A helical minibinder against a DUF4274 domain-containing protein

The binder covers a largely helical surface of a DUF4274 domain-containing protein from Alphaproteobacteria, where aromatic and aliphatic side chains lie among charged residues and loops. The structures and outcomes described here are computed, and experiments might show different effects on binding.

Target sequence: MTRMSEHPGPIAQPVALPDGLKAWIETQGPKVWHTFARGVEFDDPNATIDLLLAAHWIAHQPDMDRATGLLLLARALRAGLHIYAPPAMDDTAARAFCIDLHQRLSLTQSEARLPLMPEDHAAIEALFHAEAPLPLPACALKRGIVPTAFSFHRNRPHLIAASLRRNA

Starting binder sequence: DYIRRIISYLRLFKTFLQLAIEERDNDDDDDDADEALEEAIDFLEFLIREIQYDIEEFIRELEDDDDDDDDRR

Predicted structure:
């Protein structure tokens, strides 16, 4: 870290760049966090711990939309982060992220206001039909996930509760 | 590795662009599409700075290891 220590650059540019993706994410808002959640692939062969650190920071934000949290959880579970992390990530950090996110989504009543695209709906719905070690929280399908004719008109909280009882 | 990081970030940039395209296709309100495009540009500016930093670090590593390597004319 040699370039920035002795010469504050010109004021016109944000020369004090954030140290990677997490620092950039910290300067953004809920819509950008949602786009990140939509695109993150924890099982990408090029994935590094940078993705996990940014995702974990988002998961602790009070302003995180519920739809964003659902996307992050779905992508983490698809990549198997709750079991084993890829070599470029720390297993303990990946598991802690999944546990924190699941607990947050189970305990908070935040609204899901940001939209989900059809493929994202499919990924989230697959969590209800899989026997995942971290079952989807009972409030995960509350109002605010963008409605589609296929999923949102079926409010089935009893099925979510039954799934949680089975995995307890 | 610098290269792995940049490839991962390019995949995220693709997602920001795809969102802008989808907003134009799914919503007649151009304000949402314009906002999505601005977010993609902000990420691209971040990515350019990361690439510039990584290239300069790589050059410094070469200069530290073979500082007086003479490639004279």
């Amino acid at each position: 870290m040699t370039r920035m220590s002795e010469h504050p650059g010109p004021i016109a540019q944000p020369v004090a760049l954030p140290d990677g993706l997490k620092a950039w994410i910290e300067t953004q808002g809920p819509k950008v966090w949602h786009t990140f959640a939509r695109g993150v692939e924890f099982d990408d062969p090029n994935a590094t711990i940078d993705l996990l650190l940014a995702a974990h920071w988002i998961a602790h934000q009070p302003d995180m939309d519920r739809a964003t949290g659902l996307l992050l959880l779905a992508r983490a579970l698809r990549a198997g982060l709750h079991i084993y992390a890829p070599p470029a990530m720390d297993d303990t950090a990946a598991r802690a992220f999944c546990i924190d996110l699941h607990q947050r989504l189970s305990l908070t009543q935040s609204e899901a206001r940001l939209p989900l695209m059809p493929e994202d709906h499919a990924a989230i719905e697959a969590l209800f039909h899989a026997e995942a070690p971290l079952p989807l929280p009972a409030c995960a399908l509350k109002r605010g996930i963008v409605p589609t004719a296929f999923s949102f008109h079926r409010n089935r909280p009893h099925l979510i509760a039954a799934s949680l009882r089975r995995n307890a | 590795d610098y290269i792995r990081r940049i490839i991962s970030y390019l995949r995220l940039f693709k997602t920001f662009l795809q969102l802008a395209i989808e907003e134009r296709d799914n919503d007649d309100d151009d304000d949402d599409a314009d906002e999505a495009l601005e977010e993609a540009i902000d990420f691209l500016e971040f990515l350019i700075r990361e690439i510039q930093y990584d290239i300069e670090e790589f050059i410094r590593e070469l200069e530290d290891d073979d500082d007086d390597d003479d490639d004279r004319r």

The binder uses two helices. In the first, Leu12 and Phe16 meet nonpolar target residues, including Leu21, Val32 and Phe36. In the second, Phe43 and Phe46 lie against the target's Trp24. Each candidate is made from the current lead, initially this starting design, and compared with it. Mutations are always in the binder.

The first candidate, Tyr53Ala, trims a second-helix residue with no steady target contact. Predicted binding is about the same, and the lead stays. Alanine makes no contact either, although the binder's Glu50 gains a hydrogen bond to the backbone of target Gly20.

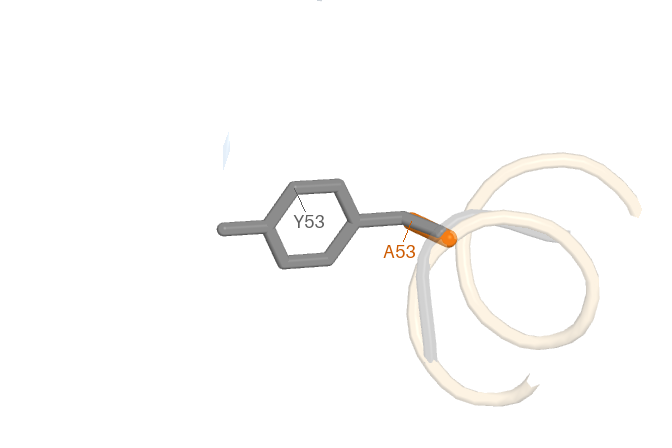
Tyr53Ala, with the old binder laid onto the new pose, shows the old side chain in gray and the new in orange, while target residues, blue in these close-ups, are too distant to be drawn. Only one of the repeated predictions is pictured each time, with dashes for its possible hydrogen bonds; the text goes by what most predictions agree on, which may be fewer bonds.

Thr15His, Glu50Tyr and Glu56Trp come next. Thr15 rests against target Arg38 and Gly39, Glu50 grazes Pro18 and Gly20, and Glu56 has no lasting partner. The set is computed to be roughly neutral and is not kept. His15 hydrogen-bonds to the target backbone at Thr35 and Gly39, and Tyr50 meets Leu17 and Gly20, so added contacts need not bring a predicted gain.

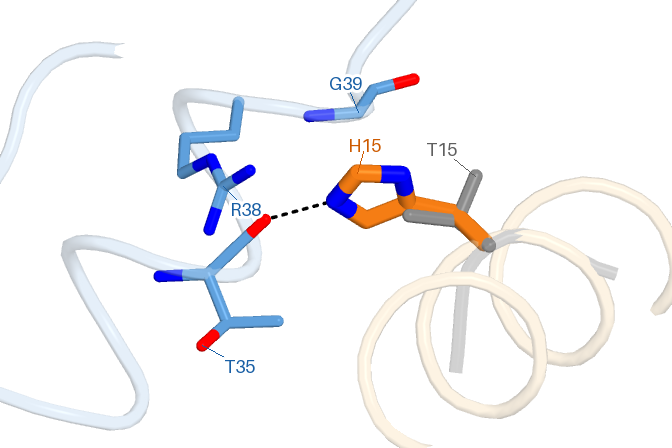
Thr15His is shown with target Thr35, Arg38 and Gly39.

Phe43Ile replaces a ring that lies against target Trp24. The candidate is far less likely to bind, by the model, and has no reliable pose. Isoleucine is also hydrophobic, so the loss suggests that the reach and flat face of phenylalanine matter here.

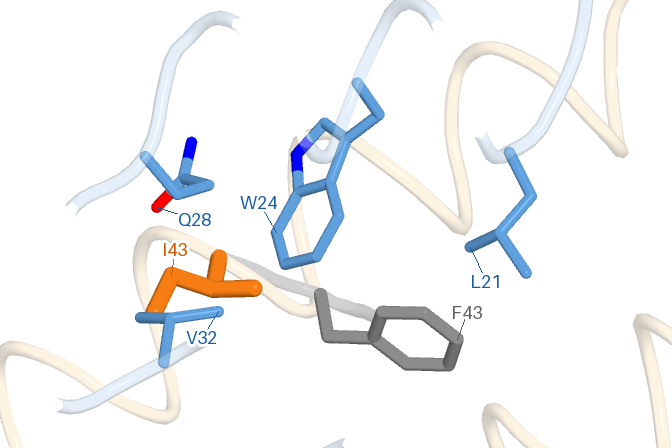
Phe43Ile, laid onto the earlier pose, appears with target Leu21, Trp24, Gln28 and Val32.

Another candidate combines Arg4Met, Phe43Leu and Gln52Leu. Arg4 touches target Asn46 and Thr48, Phe43 meets Trp24, and Gln52 stays clear. The combination is computed to be strongly unfavorable, leaving the binder's placement uncertain. Removal of the Phe43 ring is again a plausible cause, though it is not isolated here.

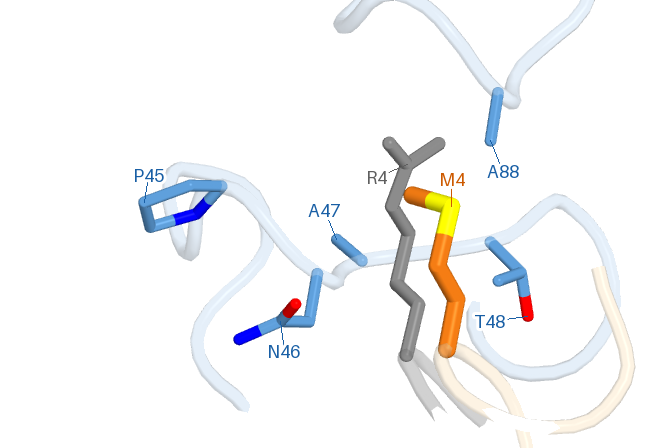
Arg4Met is shown near target Asn46, Thr48 and Ala88.

Tyr9Ser arrives with Glu22Ala, Arg49Lys and Glu56Val. Tyr9 lies against target Leu21 and hydrogen-bonds to its backbone and to Asp50. Glu22 forms a salt bridge with Arg38, Arg49 touches Leu17, and Glu56 is free. By the model, binding becomes much less likely, and no dependable pose emerges. Serine is probably too short to replace tyrosine, but the lost bridge may also count.

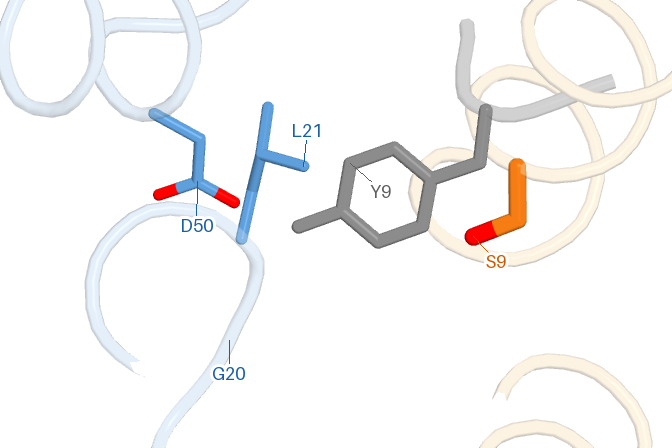
Tyr9Ser, laid onto the earlier pose, appears with target Gly20, Leu21 and Asp50.

Ser8Glu, Tyr9Ile and Phe43Asp alter a serine that skims target Asn46 and Leu51, together with the rings that meet Leu21 and Trp24. These mutations are computed to be very unfavorable, and the model cannot place the binder reliably. Losing both rings while bringing charge to a nonpolar surface could explain this.

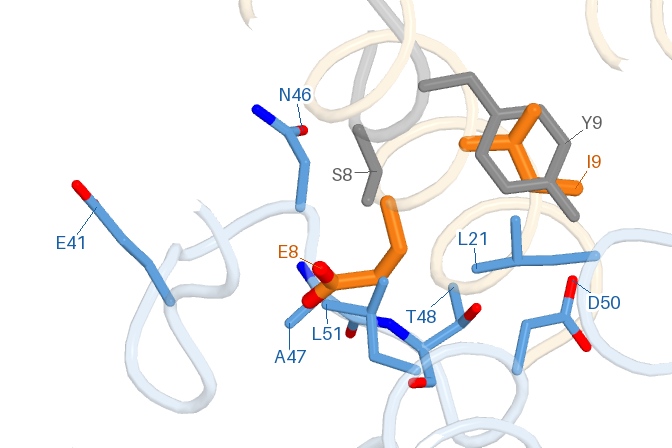
Tyr9Ile and Ser8Glu, laid onto the earlier pose, appear with target Leu21, Asn46, Asp50 and Leu51.

Tyr2Gln changes a first-helix residue that has no steady partner on the target. The candidate is more likely to bind, by the model, and becomes the current lead. The pose shifts, and the binder's Glu22 no longer sits near the like charge of target Glu119. Gln2 itself makes no lasting contact, so the benefit appears indirect.

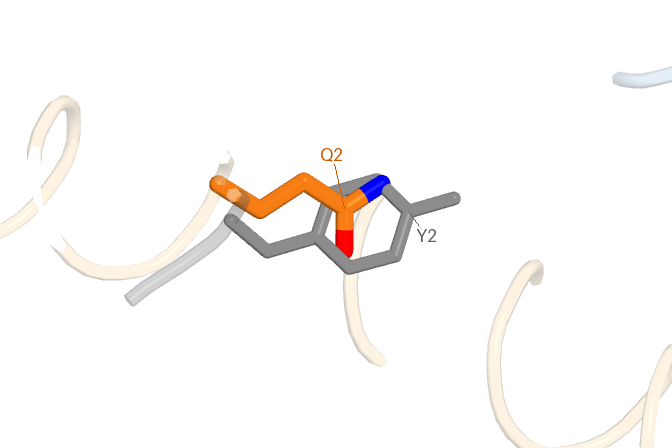
Tyr2Gln is shown with the old binder laid onto the new pose and no target residue close enough to draw.

Next are Tyr9Asp, Glu35Asp and Glu39Ala. Tyr9 links target Leu21 and Asp50, Glu35 pairs with Lys31, and Glu39 touches Val32. The computed effect is severely unfavorable, with no trustworthy pose. Aspartate at position 9 would lose the ring and bring a negative charge toward target Asp50, a likely contributor.

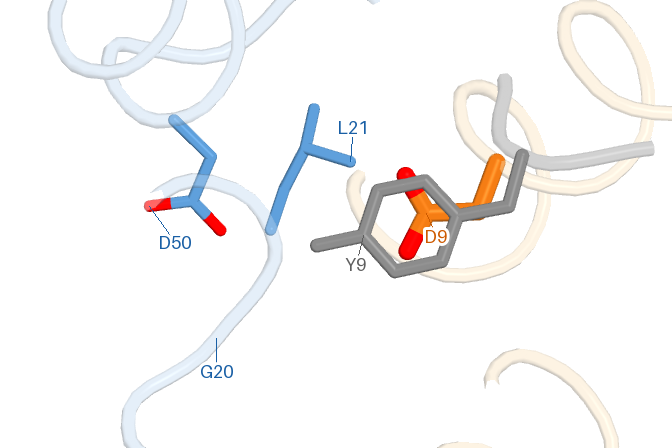
Tyr9Asp is shown with target Gly20, Leu21 and Asp50.

In the candidate bearing Thr15Val, Asp42Ser and Glu61Leu, the outgoing threonine touches target Gly39, the aspartate brushes Trp24, and the glutamate is away from the interface. The set is computed to be favorable, and all three carry forward. In a shifted pose, Val15 meets Thr35 and Gly39, Ser42 hydrogen-bonds to Trp24, and Leu61 remains free. A more nonpolar contact and an uncharged partner for the indole may both help.

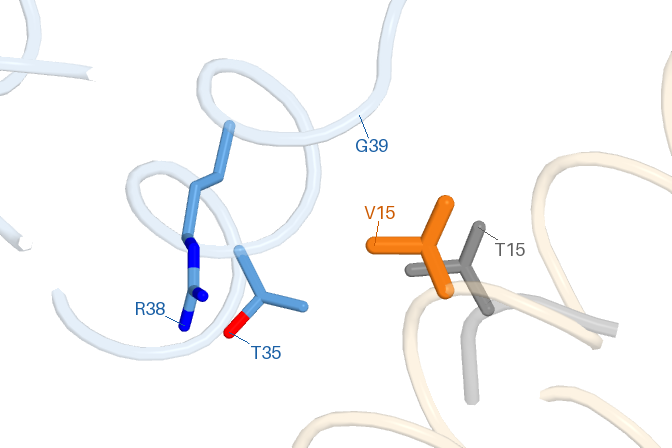
Thr15Val is shown with target Thr35, Arg38 and Gly39.

Ser8Lys enlarges a residue that only skims target Asn46 and Leu51. Binding is far less likely, by the model, which finds no convincing pose. The serine's light contact probably conceals a tight space, ill suited to a long, charged side chain.

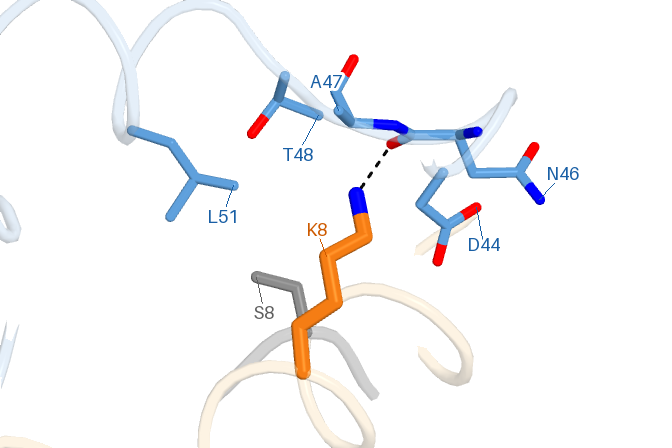
Ser8Lys is shown near target Asp44, Asn46, Thr48 and Leu51.

Arg11Leu, Leu12Gln and Ser42Glu replace, respectively, a salt bridge to target Asp44, nonpolar contacts with Leu21 and Phe36, and the hydrogen bond to Trp24. Together they are computed to be highly unfavorable, and the pose is unresolved. Each changes the chemistry of an existing contact, so any could be responsible.

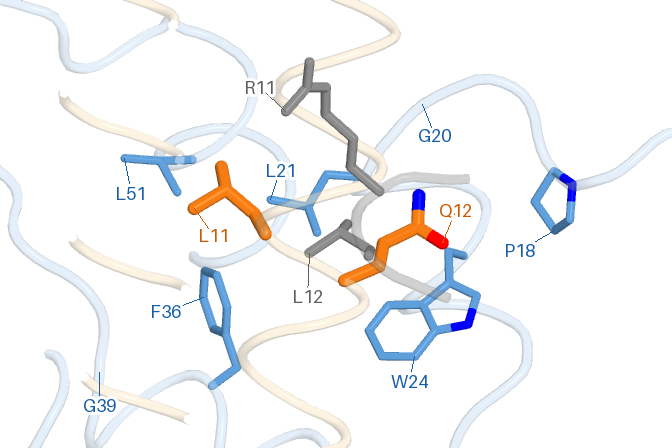
Leu12Gln and Arg11Leu are shown with target Leu21, Trp24, Phe36 and Leu51.

Leu19Gln, Glu22Tyr and Asp28Glu follow. Leu19 rests against target Thr35, Glu22 pairs with Arg38, and Asp28 lies in the binder's loop without a partner. By the model, this candidate is more likely to bind, and it takes the lead. As the pose shifts, Gln19 keeps the Thr35 contact and hydrogen-bonds to Arg38, Tyr22 reaches Met117, and Glu28 stays free. The new contacts plausibly outweigh the lost salt bridge.

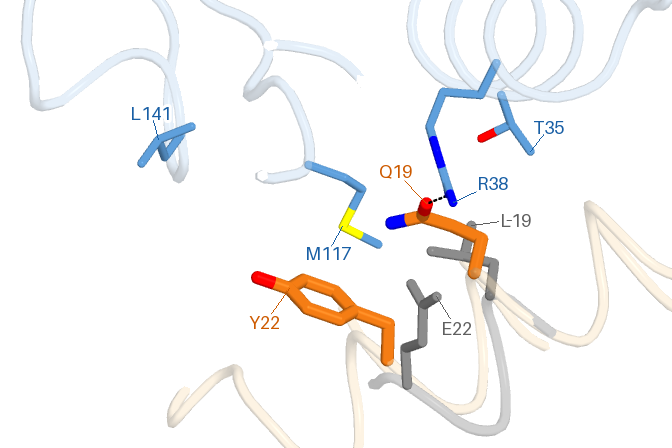
Leu19Gln and Glu22Tyr are shown with target Thr35, Arg38, Met117 and Leu141.

Tyr9Phe, Glu50Lys and Glu57Asp affect the tyrosine bonded to target Leu21 and Asp50, a glutamate bonded to the Gly20 backbone, and another that grazes the target's N-terminal segment. The set is computed to be unfavorable. Phe9 still lies against Leu21 and Asp50 but cannot hydrogen-bond, while Lys50 and Asp57 have no steady contacts. The missing hydrogen bonds are the likely cost.

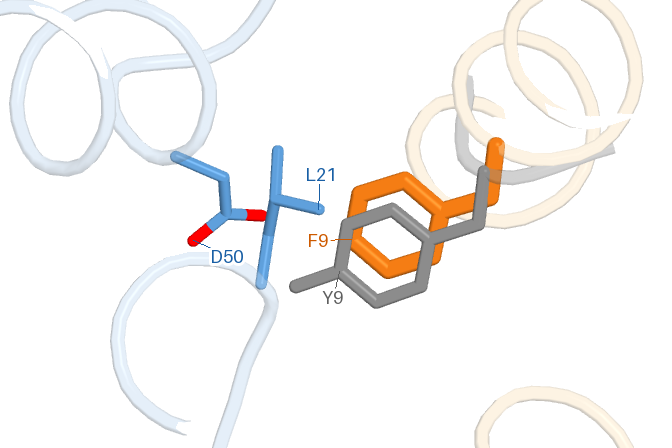
Tyr9Phe appears with target Leu21 and Asp50, the old binder laid onto the new pose.

Asp32Gly, Glu39Met and Ser42Pro change second-helix residues that engage target Lys31, Val32 and Trp24, respectively. The candidate is much less likely to bind, by the model. Met39 touches Lys31 and Val32, but the Asp32 salt bridge and Ser42 hydrogen bond vanish, and the binder's Gln19 leaves Thr35 as the pose moves. Glycine and proline may also destabilize the helix.

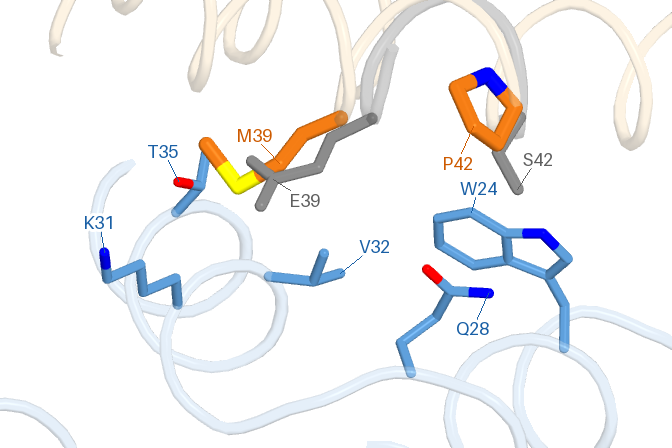
Glu39Met and Ser42Pro are shown with target Trp24, Lys31 and Val32.

Arg4Gln, Asn26Glu, Asp27Gly and Glu39Ala are tried together. Arg4 touches target Asn46 and Glu39 touches Val32, while the other two have no steady partners. The combination is computed to be favorable and becomes the current lead. In the shifted pose, Gln4 retains Asn46, Ala39 only brushes Trp24 and Val32, and Glu26 and Gly27 remain free. The contacts do not explain the gain.

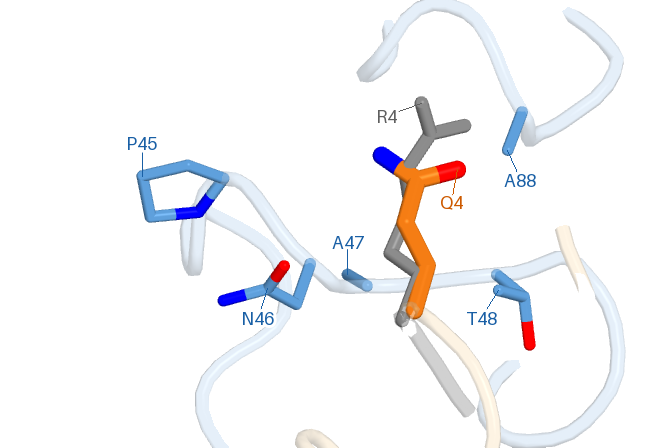
Arg4Gln is shown near target Asn46, Thr48 and Ala88.

Arg5Asn, Gln19Tyr, Asp32Gln and Glu50Val form the next candidate. Arg5 skims target Thr48 and Asp50, Gln19 bonds to Arg38, Asp32 pairs with Lys31, and Glu50 bonds to the backbone of Asp19 and Gly20. Binding is less likely, by the model. Asn5 gains hydrogen bonds to Thr48 and Asp50, but the other three positions lose their polar links, and in the altered pose the binder's Tyr9 loses its bond to the Leu21 backbone. These losses probably outweigh the gain.

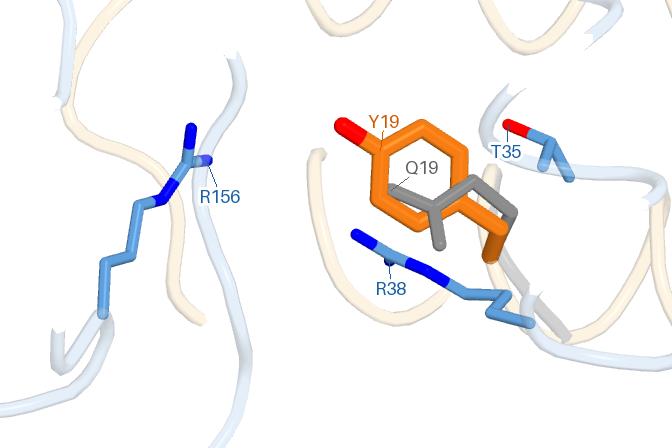
Gln19Tyr appears with target Thr35, Arg38 and Arg156, the old binder laid onto the new pose.

Gln4Leu, Asp32Ser and Phe46Ile alter the contact with target Asn46, the bridge to Lys31, and a ring spanning Gly20, Leu21 and Trp24. The computed effect is strongly unfavorable. The pose shifts and Leu4 keeps Asn46, but Ser32 scarcely reaches Lys31 and Ile46 retains only Trp24. Reduced nonpolar coverage and the broken bridge are both plausible causes.

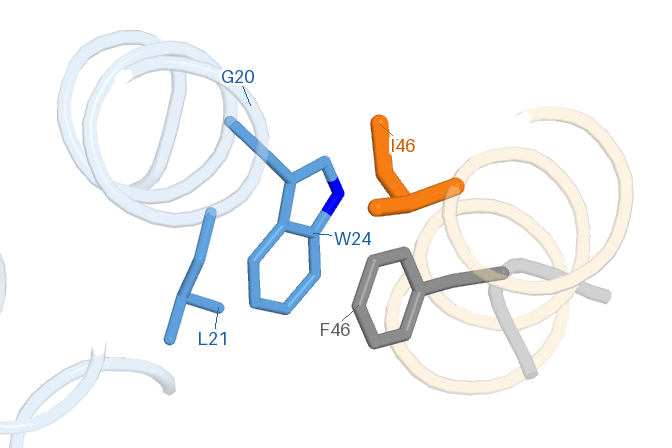
Phe46Ile is shown with target Gly20, Leu21 and Trp24.

Arg5Gln, Ser8His, Tyr9Gln and Leu12Met all fall in the first helix. Arg5 and Ser8 touch the target lightly, Tyr9 links Leu21 and Asp50, and Leu12 meets Leu21, Phe36 and Leu51. By the model, this candidate is far less likely to bind. In a changed pose, His8 hydrogen-bonds to Asp44, but Gln9 has no steady contact and Met12 touches only Phe36 and Gly39. The helix appears to lose its hold on Leu21.

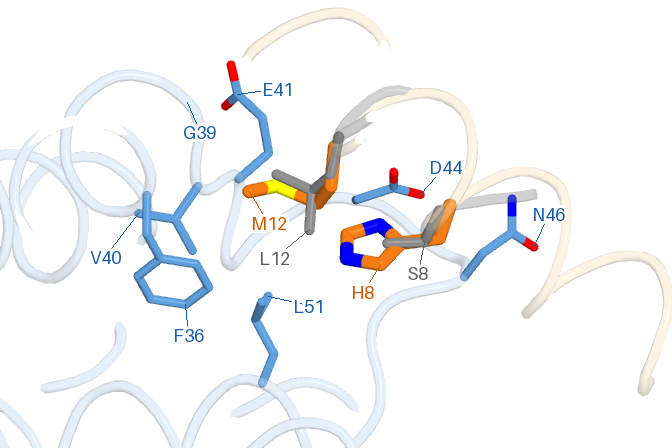
Leu12Met and Ser8His appear with target Phe36, Gly39, Asp44 and Leu51, the old binder laid onto the new pose.

The best design overall carries Tyr2Gln, Arg4Gln, Thr15Val, Leu19Gln, Glu22Tyr, Asn26Glu, Asp27Gly, Asp28Glu, Glu39Ala, Asp42Ser and Glu61Leu. By the model, it is far more likely to bind than the starting design, and its interface is predicted with confidence.

Final binder sequence: DQIQRIISYLRLFKVFLQQAIYERDEGEDDDDADEALEAAISFLEFLIREIQYDIEEFIRLLEDDDDDDDDRR

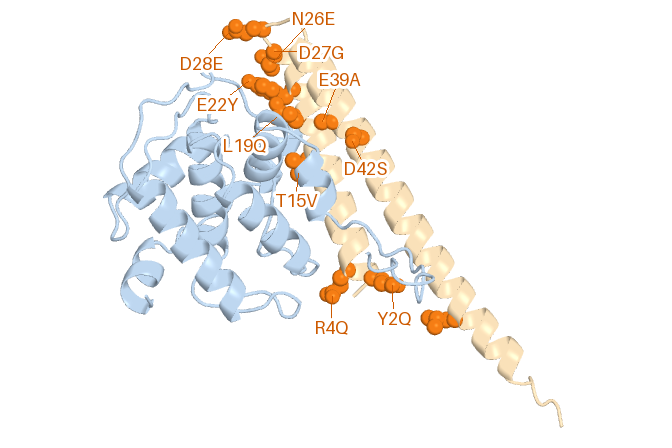
The final complex shows the target in pale blue, the binder in pale orange, and side chains that differ from the start as orange spheres.

The predictions favor a binder that covers target Leu21, Trp24, Val32 and Phe36 with Leu12 and the rings of Phe16, Phe43 and Phe46. They also favor tyrosine at binder position 9, combining a ring with hydrogen bonds to the target's Leu21 backbone and Asp50, and a small residue at position 8. The evidence is most direct at positions 8 and 43, where single mutations were tried.

Around this core, the favored design pairs Arg11 with target Asp44, Asp32 and Glu35 with Lys31, and Glu50 with the backbone of Asp19 and Gly20. Val15 against target Thr35 and Gly39, Gln19 bonding to Arg38, Tyr22 against Met117 and Ser42 bonding to Trp24 complete the main contacts, though each arrived in a group. The predictions argue against aliphatic substitutes for the core rings, a long charged residue at position 8, glycine or proline in the second helix, and new contacts bought at the expense of the hold on Leu21 and Trp24.